Biochemist: The target is a Staphylococcus regulator: MNINTRIRLVLGCYSLVKTVNESLRYAYHMNMQQFKILLFIKDYSTAHERPLTIQTLVIKEHCNKAMMLKYLAQLYAMHWISKKRNPNDQRRLIIYMTKIQHKKIEHLLQEIKKIIANYDIDAKLDLHCHFKLKEFMDVKVLHDDFELTSLHDSIHLDELFILGLIYLYPNAYNMAQLKYVIEQHNMYITPLIKSLVDKKYIYKERCRTDERQIRIGIKTDKLSQVKLLFNECYNTIVNHLELTHI

The starting minibinder is: SKKKKKKLKKLKKKLKKLKKMKKKLEKKKKKNKKSGGDPSKLNSKLFEVISKINRIRFIIIVYEPPDD

Backbone model:
């Protein structure tokens, strides 16, 4: 497989996770863990006659109790879930969804599925693959887990995204173009470029014909290492998502 | 190429329009909250607009880079 195809898949997976997270955060004030909890509550209420307790949620979602209580309080305040006292033990709470709340999460689920289905990457993803991809991206242990210890510096996933862009299109971007096209509020491109220069992965040089333009490139002696980083990240994603390597 | 420049200009123009729409929706959402209104349609539209912004951004960055 061409290295550029692998880089595009890695960049696409990164962008998809960021897109879903940003859409949830800005539109619904919800992080991905809260969405996963909400989806579990929805599925539990349709599959089980027994009441859903906080203890069951803590066990099934592998989330500590304090964090679970915080997430449930936020979901309740935003009217995604309901609670009532256990009729047999008034000190215990039962978590449930009304019909209206169930329709709300079904609509949100369809909005997320639409994003995943329409994202332009080389692999067909579904919601299950998206949760696996989000877990991978949150655990940012690629360099630690895949024997990238031969690198002197760890590479942040945002830094890897910039490296991939520069690798795919050498000499296509100056600093202003890169900032204009890809800047997001939660990605501060200037500190990331500084970090990559300090780690000796990239260079900056002024254009001789227009010194206002600063050209950015990967140092020649780092090209093999960048290729290795993307091959390892690609293999991790493909294996984690159980995709075919063809 | 001339064809690639034209496609890129259309994408950048659409991105500008979507960013303006996002700002309008955020203002409408603040106003709706102040009056105690139901945010459901505004949340759904904002979700859609954000996702379209990020998809176009990805296309521009990865598949349709600017010519130099």
């Amino acid at each position: 497989m061409n290295i550029n195809t692998r880089i595009r898949l890695v960049l696409g997976c990164y962008s998809l996770v960021k897109t879903v997270n940003e859409s949830l955060r800005y539109a619904y004030h919800m992080n991905m863990q809260q969405f996963k909890i909400l989806l579990f509550i929805k599925d539990y209420s349709t599959a089980h006659e027994r009441p859903l307790t906080i203890q069951t949620l803590v066990i099934k979602e592998h989330c500590n109790k304090a964090m679970m209580l915080k997430y449930l309080a936020q979901l309740y305040a935003m009217h995604w879930i309901s609670k009532k006292r256990n009729p047999n033990d008034q000190r215990r709470l039962i978590i449930y969804m009304t019909k209206i709340q169930h329709k709300k999460i079904e609509h949100l689920l369809q909005e997320i599925k639409k994003i995943i289905a329409n994202y332009d990457i080389d692999a067909k993803l579904d919601l299950h693959c998206h949760f696996k991809l989000k877990e991978f991206m949150d655990v940012k242990v690629l360099h630690d887990d895949f024997e990238l210890t031969s690198l002197h510096d760890s590479i942040h996933l945002d830094e890897l995204f910039i490296l991939g862009l520069i690798y795919l299109y050498p000499n296509a971007y100056n600093m202003a173009q890169l900032k204009y096209v890809i800047e997001q509020h939660n990605m501060y491109i200037t500190p990331l470029i500084k970090s990559l220069v300090d780690k000796k992965y990239i260079y900056k040089e002024r254009c001789r014909t227009d010194e206002r333009q600063i050209r950015i490139g990967i140092k020649t002696d780092k090209l093999s290492q960048v290729k290795l980083l993307f091959n390892e990240c690609y293999n991790t994603i493909v294996n984690h998502l159980e995709l075919t390597h063809i | 190429s001339k064809k690639k420049k034209k496609k890129l200009k259309k994408l950048k123009k659409k991105l500008k329009k979507l960013k303006k729409m996002k700002k309008k929706l955020e203002k409408k959402k603040k106003k709706n909250k102040k009056s105690g209104g139901d945010p459901s349609k505004l949340n759904s539209k904002l979700f859609e607009v954000i996702s379209k912004i990020n998809r176009i951004r990805f296309i521009i960055i990865v598949y349709e880079p600017p010519d130099d």

Structural biologist: All structures and binding effects here are computed, not measured.

Biochemist: Does binding rise after R55Y in the binder?

Structural biologist: Yes, predicted binding rises. Tyrosine keeps arginine's hydrogen bond to the target's N118 backbone and also packs against N118 and Y119, which probably explains the gain. This mutant becomes the parent, the best design so far and the base for further edits.

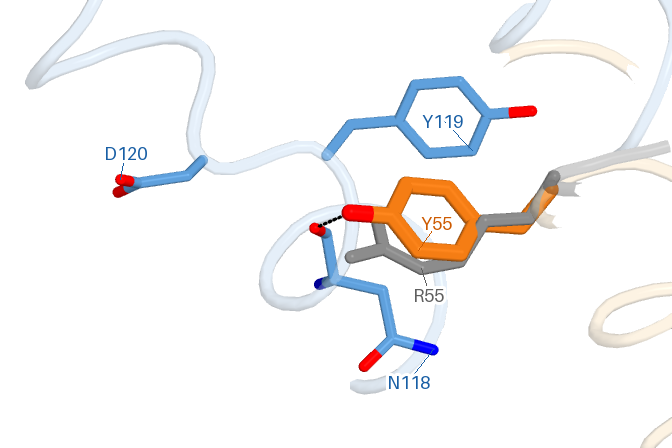
R55Y beside target N118 and Y119, with the old side chain gray, the new orange and target residues blue. These views use one predicted model apiece and draw its polar contacts as dashes; the description keeps to bonds found in a majority of the models.

Biochemist: Verdict on S40W?

Structural biologist: Predicted to be beneficial. Serine, on the binder's second helix, has no stable partner, whereas tryptophan's broad ring reaches target Y28, W80, K104 and H107, presumably burying more surface. The edit stays.

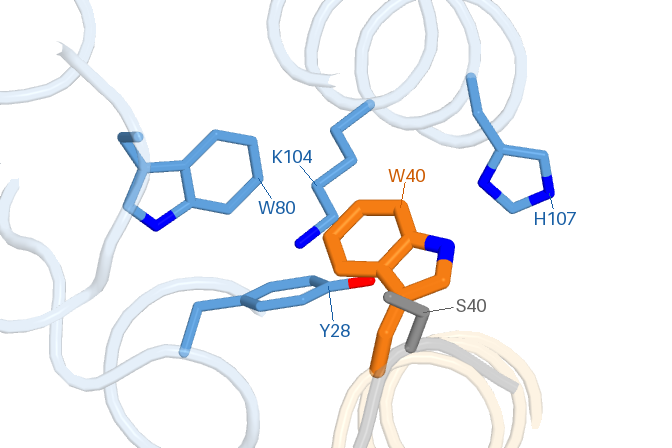
S40W with target Y28, W80, K104 and H107.

Biochemist: I need a binder at least as good as the parent. Does D68N clear that bar?

Structural biologist: Yes, it matches it in the predictions. The terminal aspartate only grazes target N171 and A172. Asparagine hydrogen-bonds to the N171 backbone and rests on A172, without evident benefit. The parent stays unchanged.

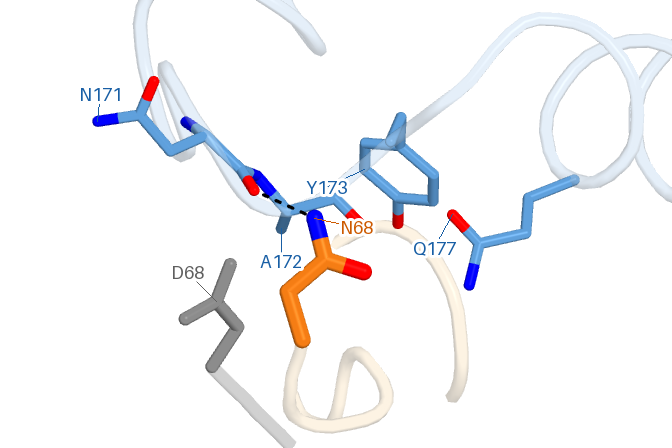
D68N near target N171 and A172.

Biochemist: Should I prioritize K19F+Y55R+Y63W?

Structural biologist: No, predicted binding falls. Phenylalanine 19 finds no lasting contact, and tryptophan 63 lies against target R8 as tyrosine does. Undoing R55Y is a plausible cause, but arginine here retains target N118 and Y119, so the contacts don't settle it.

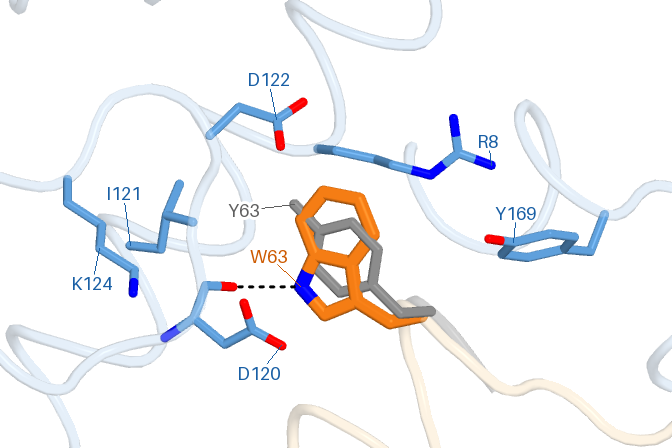
Y63W near target R8, K124 and Y169.

Biochemist: Does binding rise after L46V+F58I?

Structural biologist: No, it is predicted to fall. Valine 46 keeps target A27 but loses Y26. The binder's F58 spans target L11, G12, S15 and Y119, while isoleucine touches only S15 and H185. Both replacements are smaller and beta-branched, which helices tend to dislike, so either could be responsible.

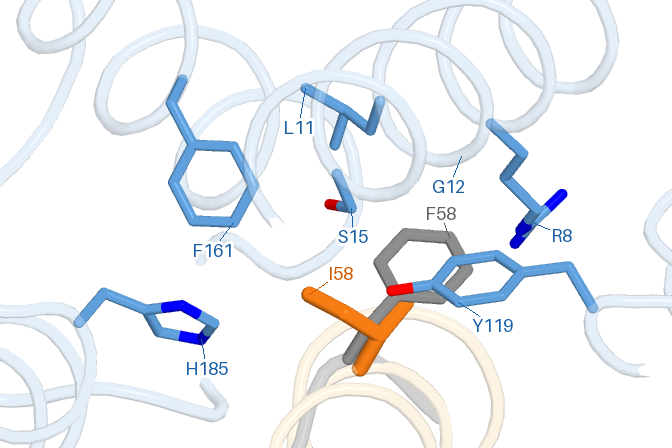
F58I among target L11, G12, S15, Y119 and H185.

Biochemist: Verdict on R57T+I61L+P66E?

Structural biologist: Beneficial, as modelled. Leucine 61 keeps isoleucine's contacts and adds packing against target F161 and Y173, suggesting a better fit to this hydrophobic patch. Threonine 57 stays against target Q184 but loses arginine's hydrogen bond, and glutamate 66 gives up proline's contact with target Y173. Leucine's contribution isn't isolated, and all three edits carry forward.

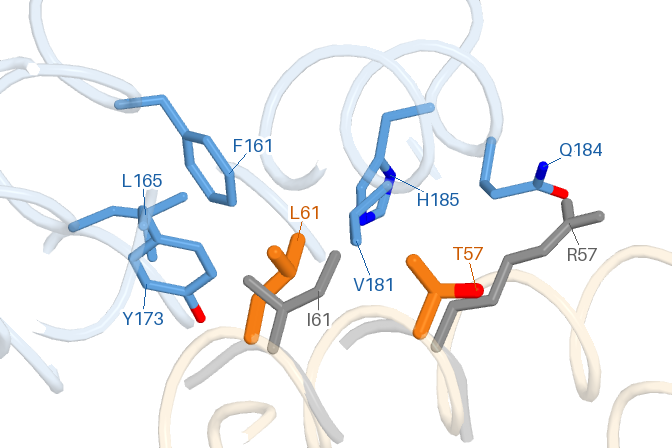
I61L and R57T with target F161, L165, Y173, V181 and Q184.

Biochemist: Is V62A+Y63N+E66S at least as good as the parent?

Structural biologist: No, it is predicted to fall far short. Alanine 62 keeps the backbone hydrogen bond to target Y169 but loses valine's hold on R8 and L11. Asparagine 63 also loses target R8, while position 66 remains peripheral. Uncovering the R8 and L11 patch is the likeliest cost.

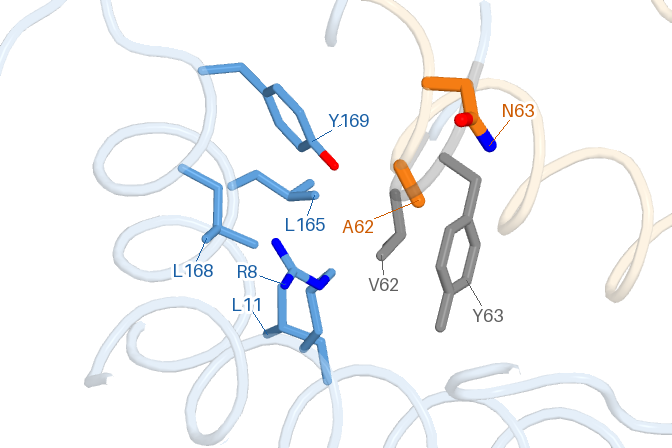
V62A and Y63N near target R8, L11 and Y169.

Biochemist: Should F58M be a priority to make?

Structural biologist: No, computed binding drops. Methionine keeps target S15 and Y119 but loses L11 and G12. A flat ring probably covers the shallow surface over glycine better than a flexible chain does.

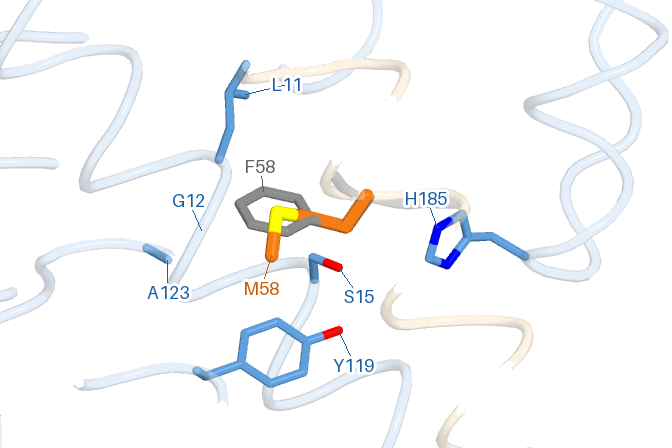
F58M with target L11, G12, S15 and Y119.

Biochemist: Does E26L+F47Y+D68A raise binding?

Structural biologist: No, predicted binding falls sharply. Leucine 26 loses glutamate's hydrogen bond and packing with target Y26. The binder's F47 sits in a largely hydrophobic pocket including target L24, Y28, L108 and I115. Tyrosine loses L108, and its hydroxyl may be costly to bury. Position 68 hardly engages either way, so the other two are likelier causes.

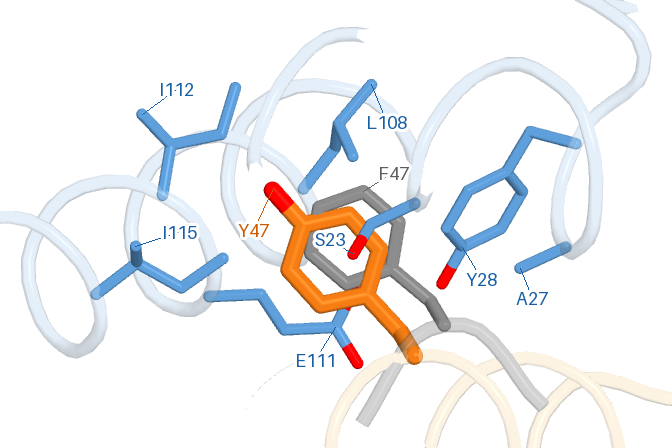
F47Y among target Y28, L108, E111 and I115.

Biochemist: Verdict on E26Q+F47Y+L61F?

Structural biologist: Strongly detrimental in the predictions. The parent's residues engage target Y26, the L108 pocket and the L165 patch, but this mutant can't be placed reliably, so its contacts are unknown. F47Y again accompanies a large drop, which is suggestive without isolating it.

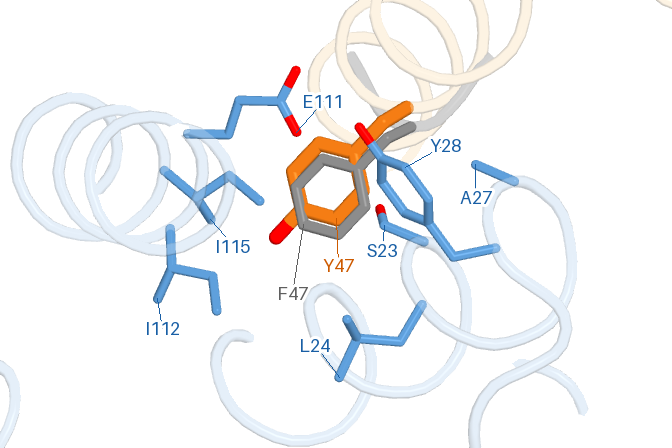
F47Y with target S23, L24, Y28 and I115.

Biochemist: Does Y55H at least match the parent?

Structural biologist: No, its predicted binding falls short. Histidine keeps target Y119 but trades N118 for D120, and binder F58 and V62 lose contacts too. Tyrosine's larger ring may seat this stretch of helix better.

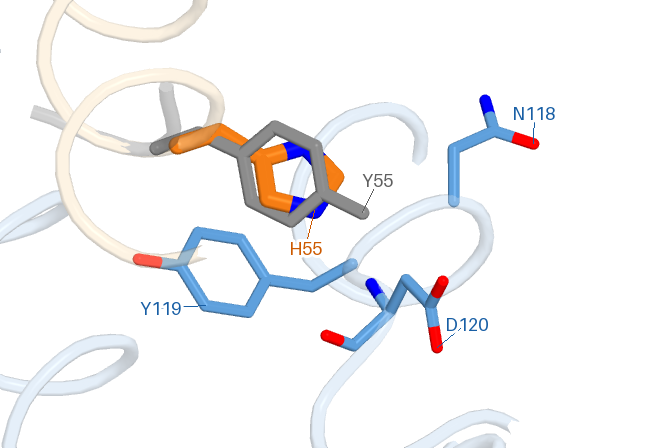
Y55H beside target N118, Y119 and D120.

Biochemist: Should I prioritize I59Q+P65G?

Structural biologist: No, binding is expected to fall. Neither residue at 59 makes a persistent contact. Proline 65, in the binder's tail, rests on target Y169, which glycine merely brushes. Glycine may also loosen the tail, and a new salt bridge from binder E66 to target K124 apparently doesn't compensate.

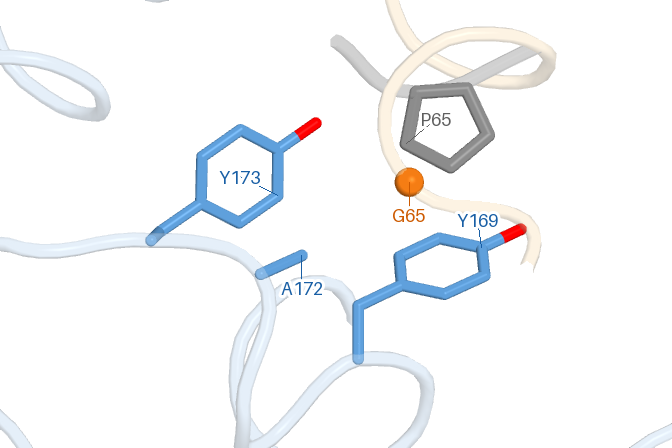
P65G near target Y169, A172 and Y173.

Biochemist: Does binding rise after K12Y+F58Y?

Structural biologist: Yes, modelled binding rises. On the first helix, tyrosine 12 reaches target Y180, where lysine has no regular partner. Tyrosine 58 keeps a ring against target G12, S15 and Y119, though it loses L11. The new aromatic contact may drive the gain, but the edits aren't separated. Both join the parent.

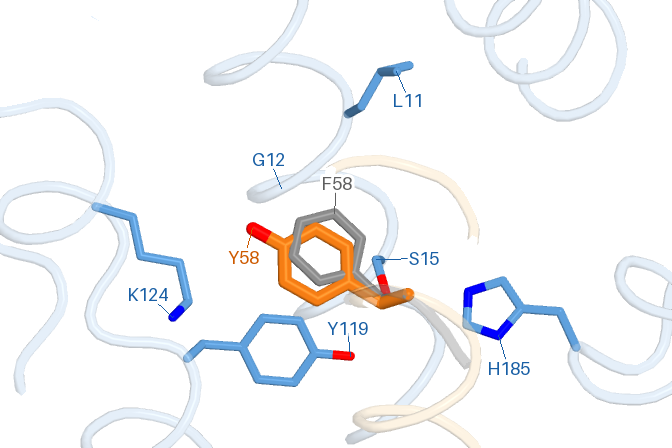
F58Y with target L11, G12, S15 and Y119.

Biochemist: Verdict on N43S+P65G?

Structural biologist: Predicted to be detrimental. Serine 43 stays against target Y28 and swaps packing on A27 for a hydrogen bond to its backbone. Glycine 65 largely loses proline's contacts with target Y169, A172 and Y173, which looks like the greater cost.

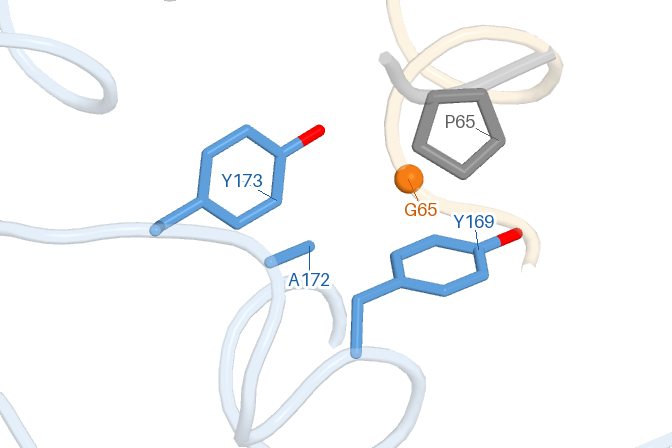
P65G beside target Y169, A172 and Y173.

Biochemist: Does P65G alone clear the parent's bar?

Structural biologist: No, it falls short in the predictions, so this edit is harmful by itself. The same packing fades, suggesting that proline supplies both a nonpolar surface and the stiffness to hold it against the target's tyrosines.

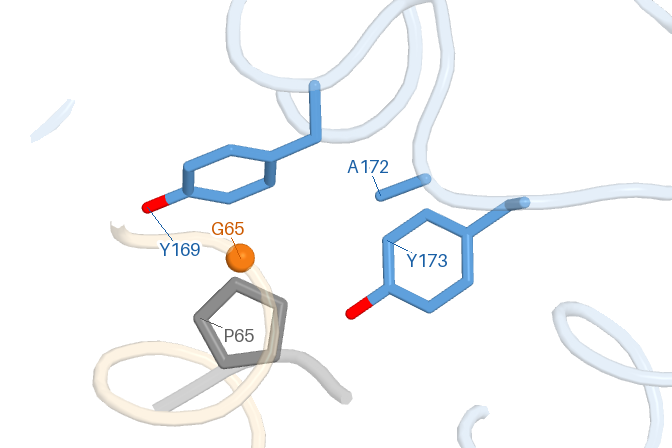
P65G with target Y169, A172 and Y173.

Biochemist: Is V62L worth prioritizing?

Structural biologist: No, predicted binding declines. Leucine keeps the backbone hydrogen bond to target Y169 but loses R8 and L11, and binder Y63 slips off R8 as well. Alanine also loses that packing, so valine's shape seems to matter beyond simple hydrophobicity.

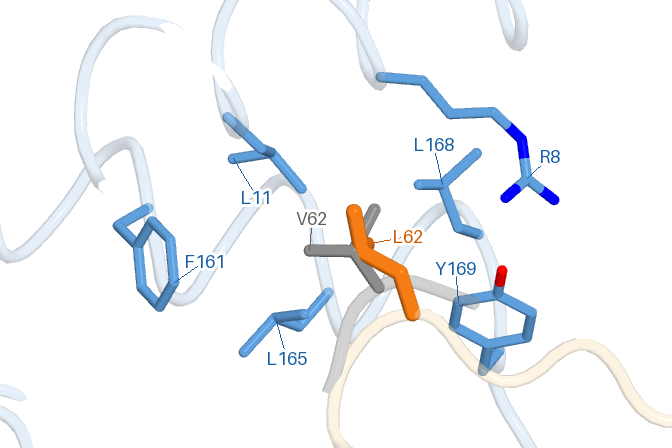
V62L near target R8, L11 and Y169.

Biochemist: Does binding rise after K3A+V62L+E64M?

Structural biologist: No, it is computed to fall. Position 3 stays off the interface, and methionine 64, unlike glutamate, reaches target Y173 and V181. Leucine 62 again loses target R8 and L11, which probably outweighs that addition.

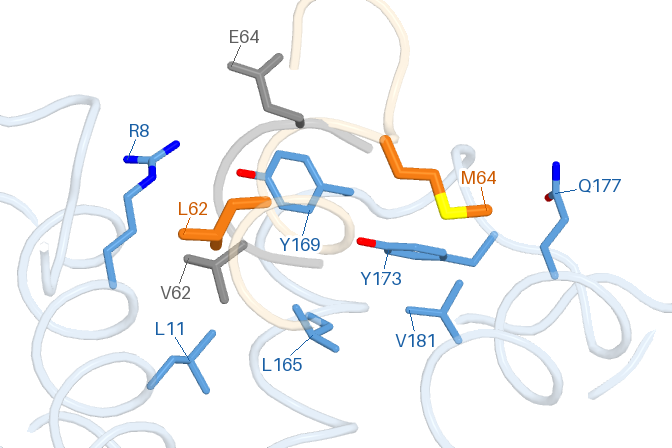
V62L and E64M with target R8, L11, Y173 and V181.

Biochemist: Which design is best overall?

Structural biologist: The one carrying K12Y+S40W+R55Y+R57T+F58Y+I61L+P66E, predicted to bind far better than the start: SKKKKKKLKKLYKKLKKLKKMKKKLEKKKKKNKKSGGDPWKLNSKLFEVISKINYITYIILVYEPEDD

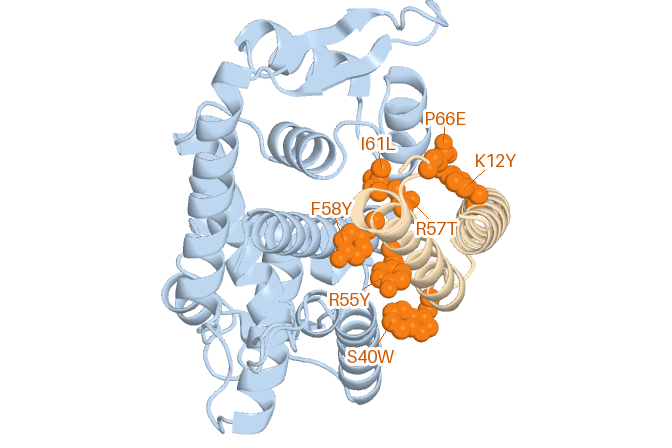
The final complex, with the target pale blue, the binder pale orange and side chains that differ from the start as orange spheres.

Biochemist: What does this target want from a binder?

Structural biologist: The predictions favor a second helix rich in aromatic side chains: tryptophan at 40 against target Y28 and W80, phenylalanine at 47 in the L108 pocket, tyrosine at 55 on N118 and Y119, and phenylalanine or tyrosine at 58 over G12 and S15. Further along, they favor closely fitting nonpolar residues, with valine at 62 against target R8 and L11 and proline at 65 against Y169 and Y173. Leucine at 61 and tyrosine at 12 look useful, though each arrives with other edits.

They disfavor methionine at 58, histidine at 55, leucine at 62 and glycine at 65. Tyrosine at 47, isoleucine at 58 and smaller residues at 62 and 63 also look risky, judging only from combined edits.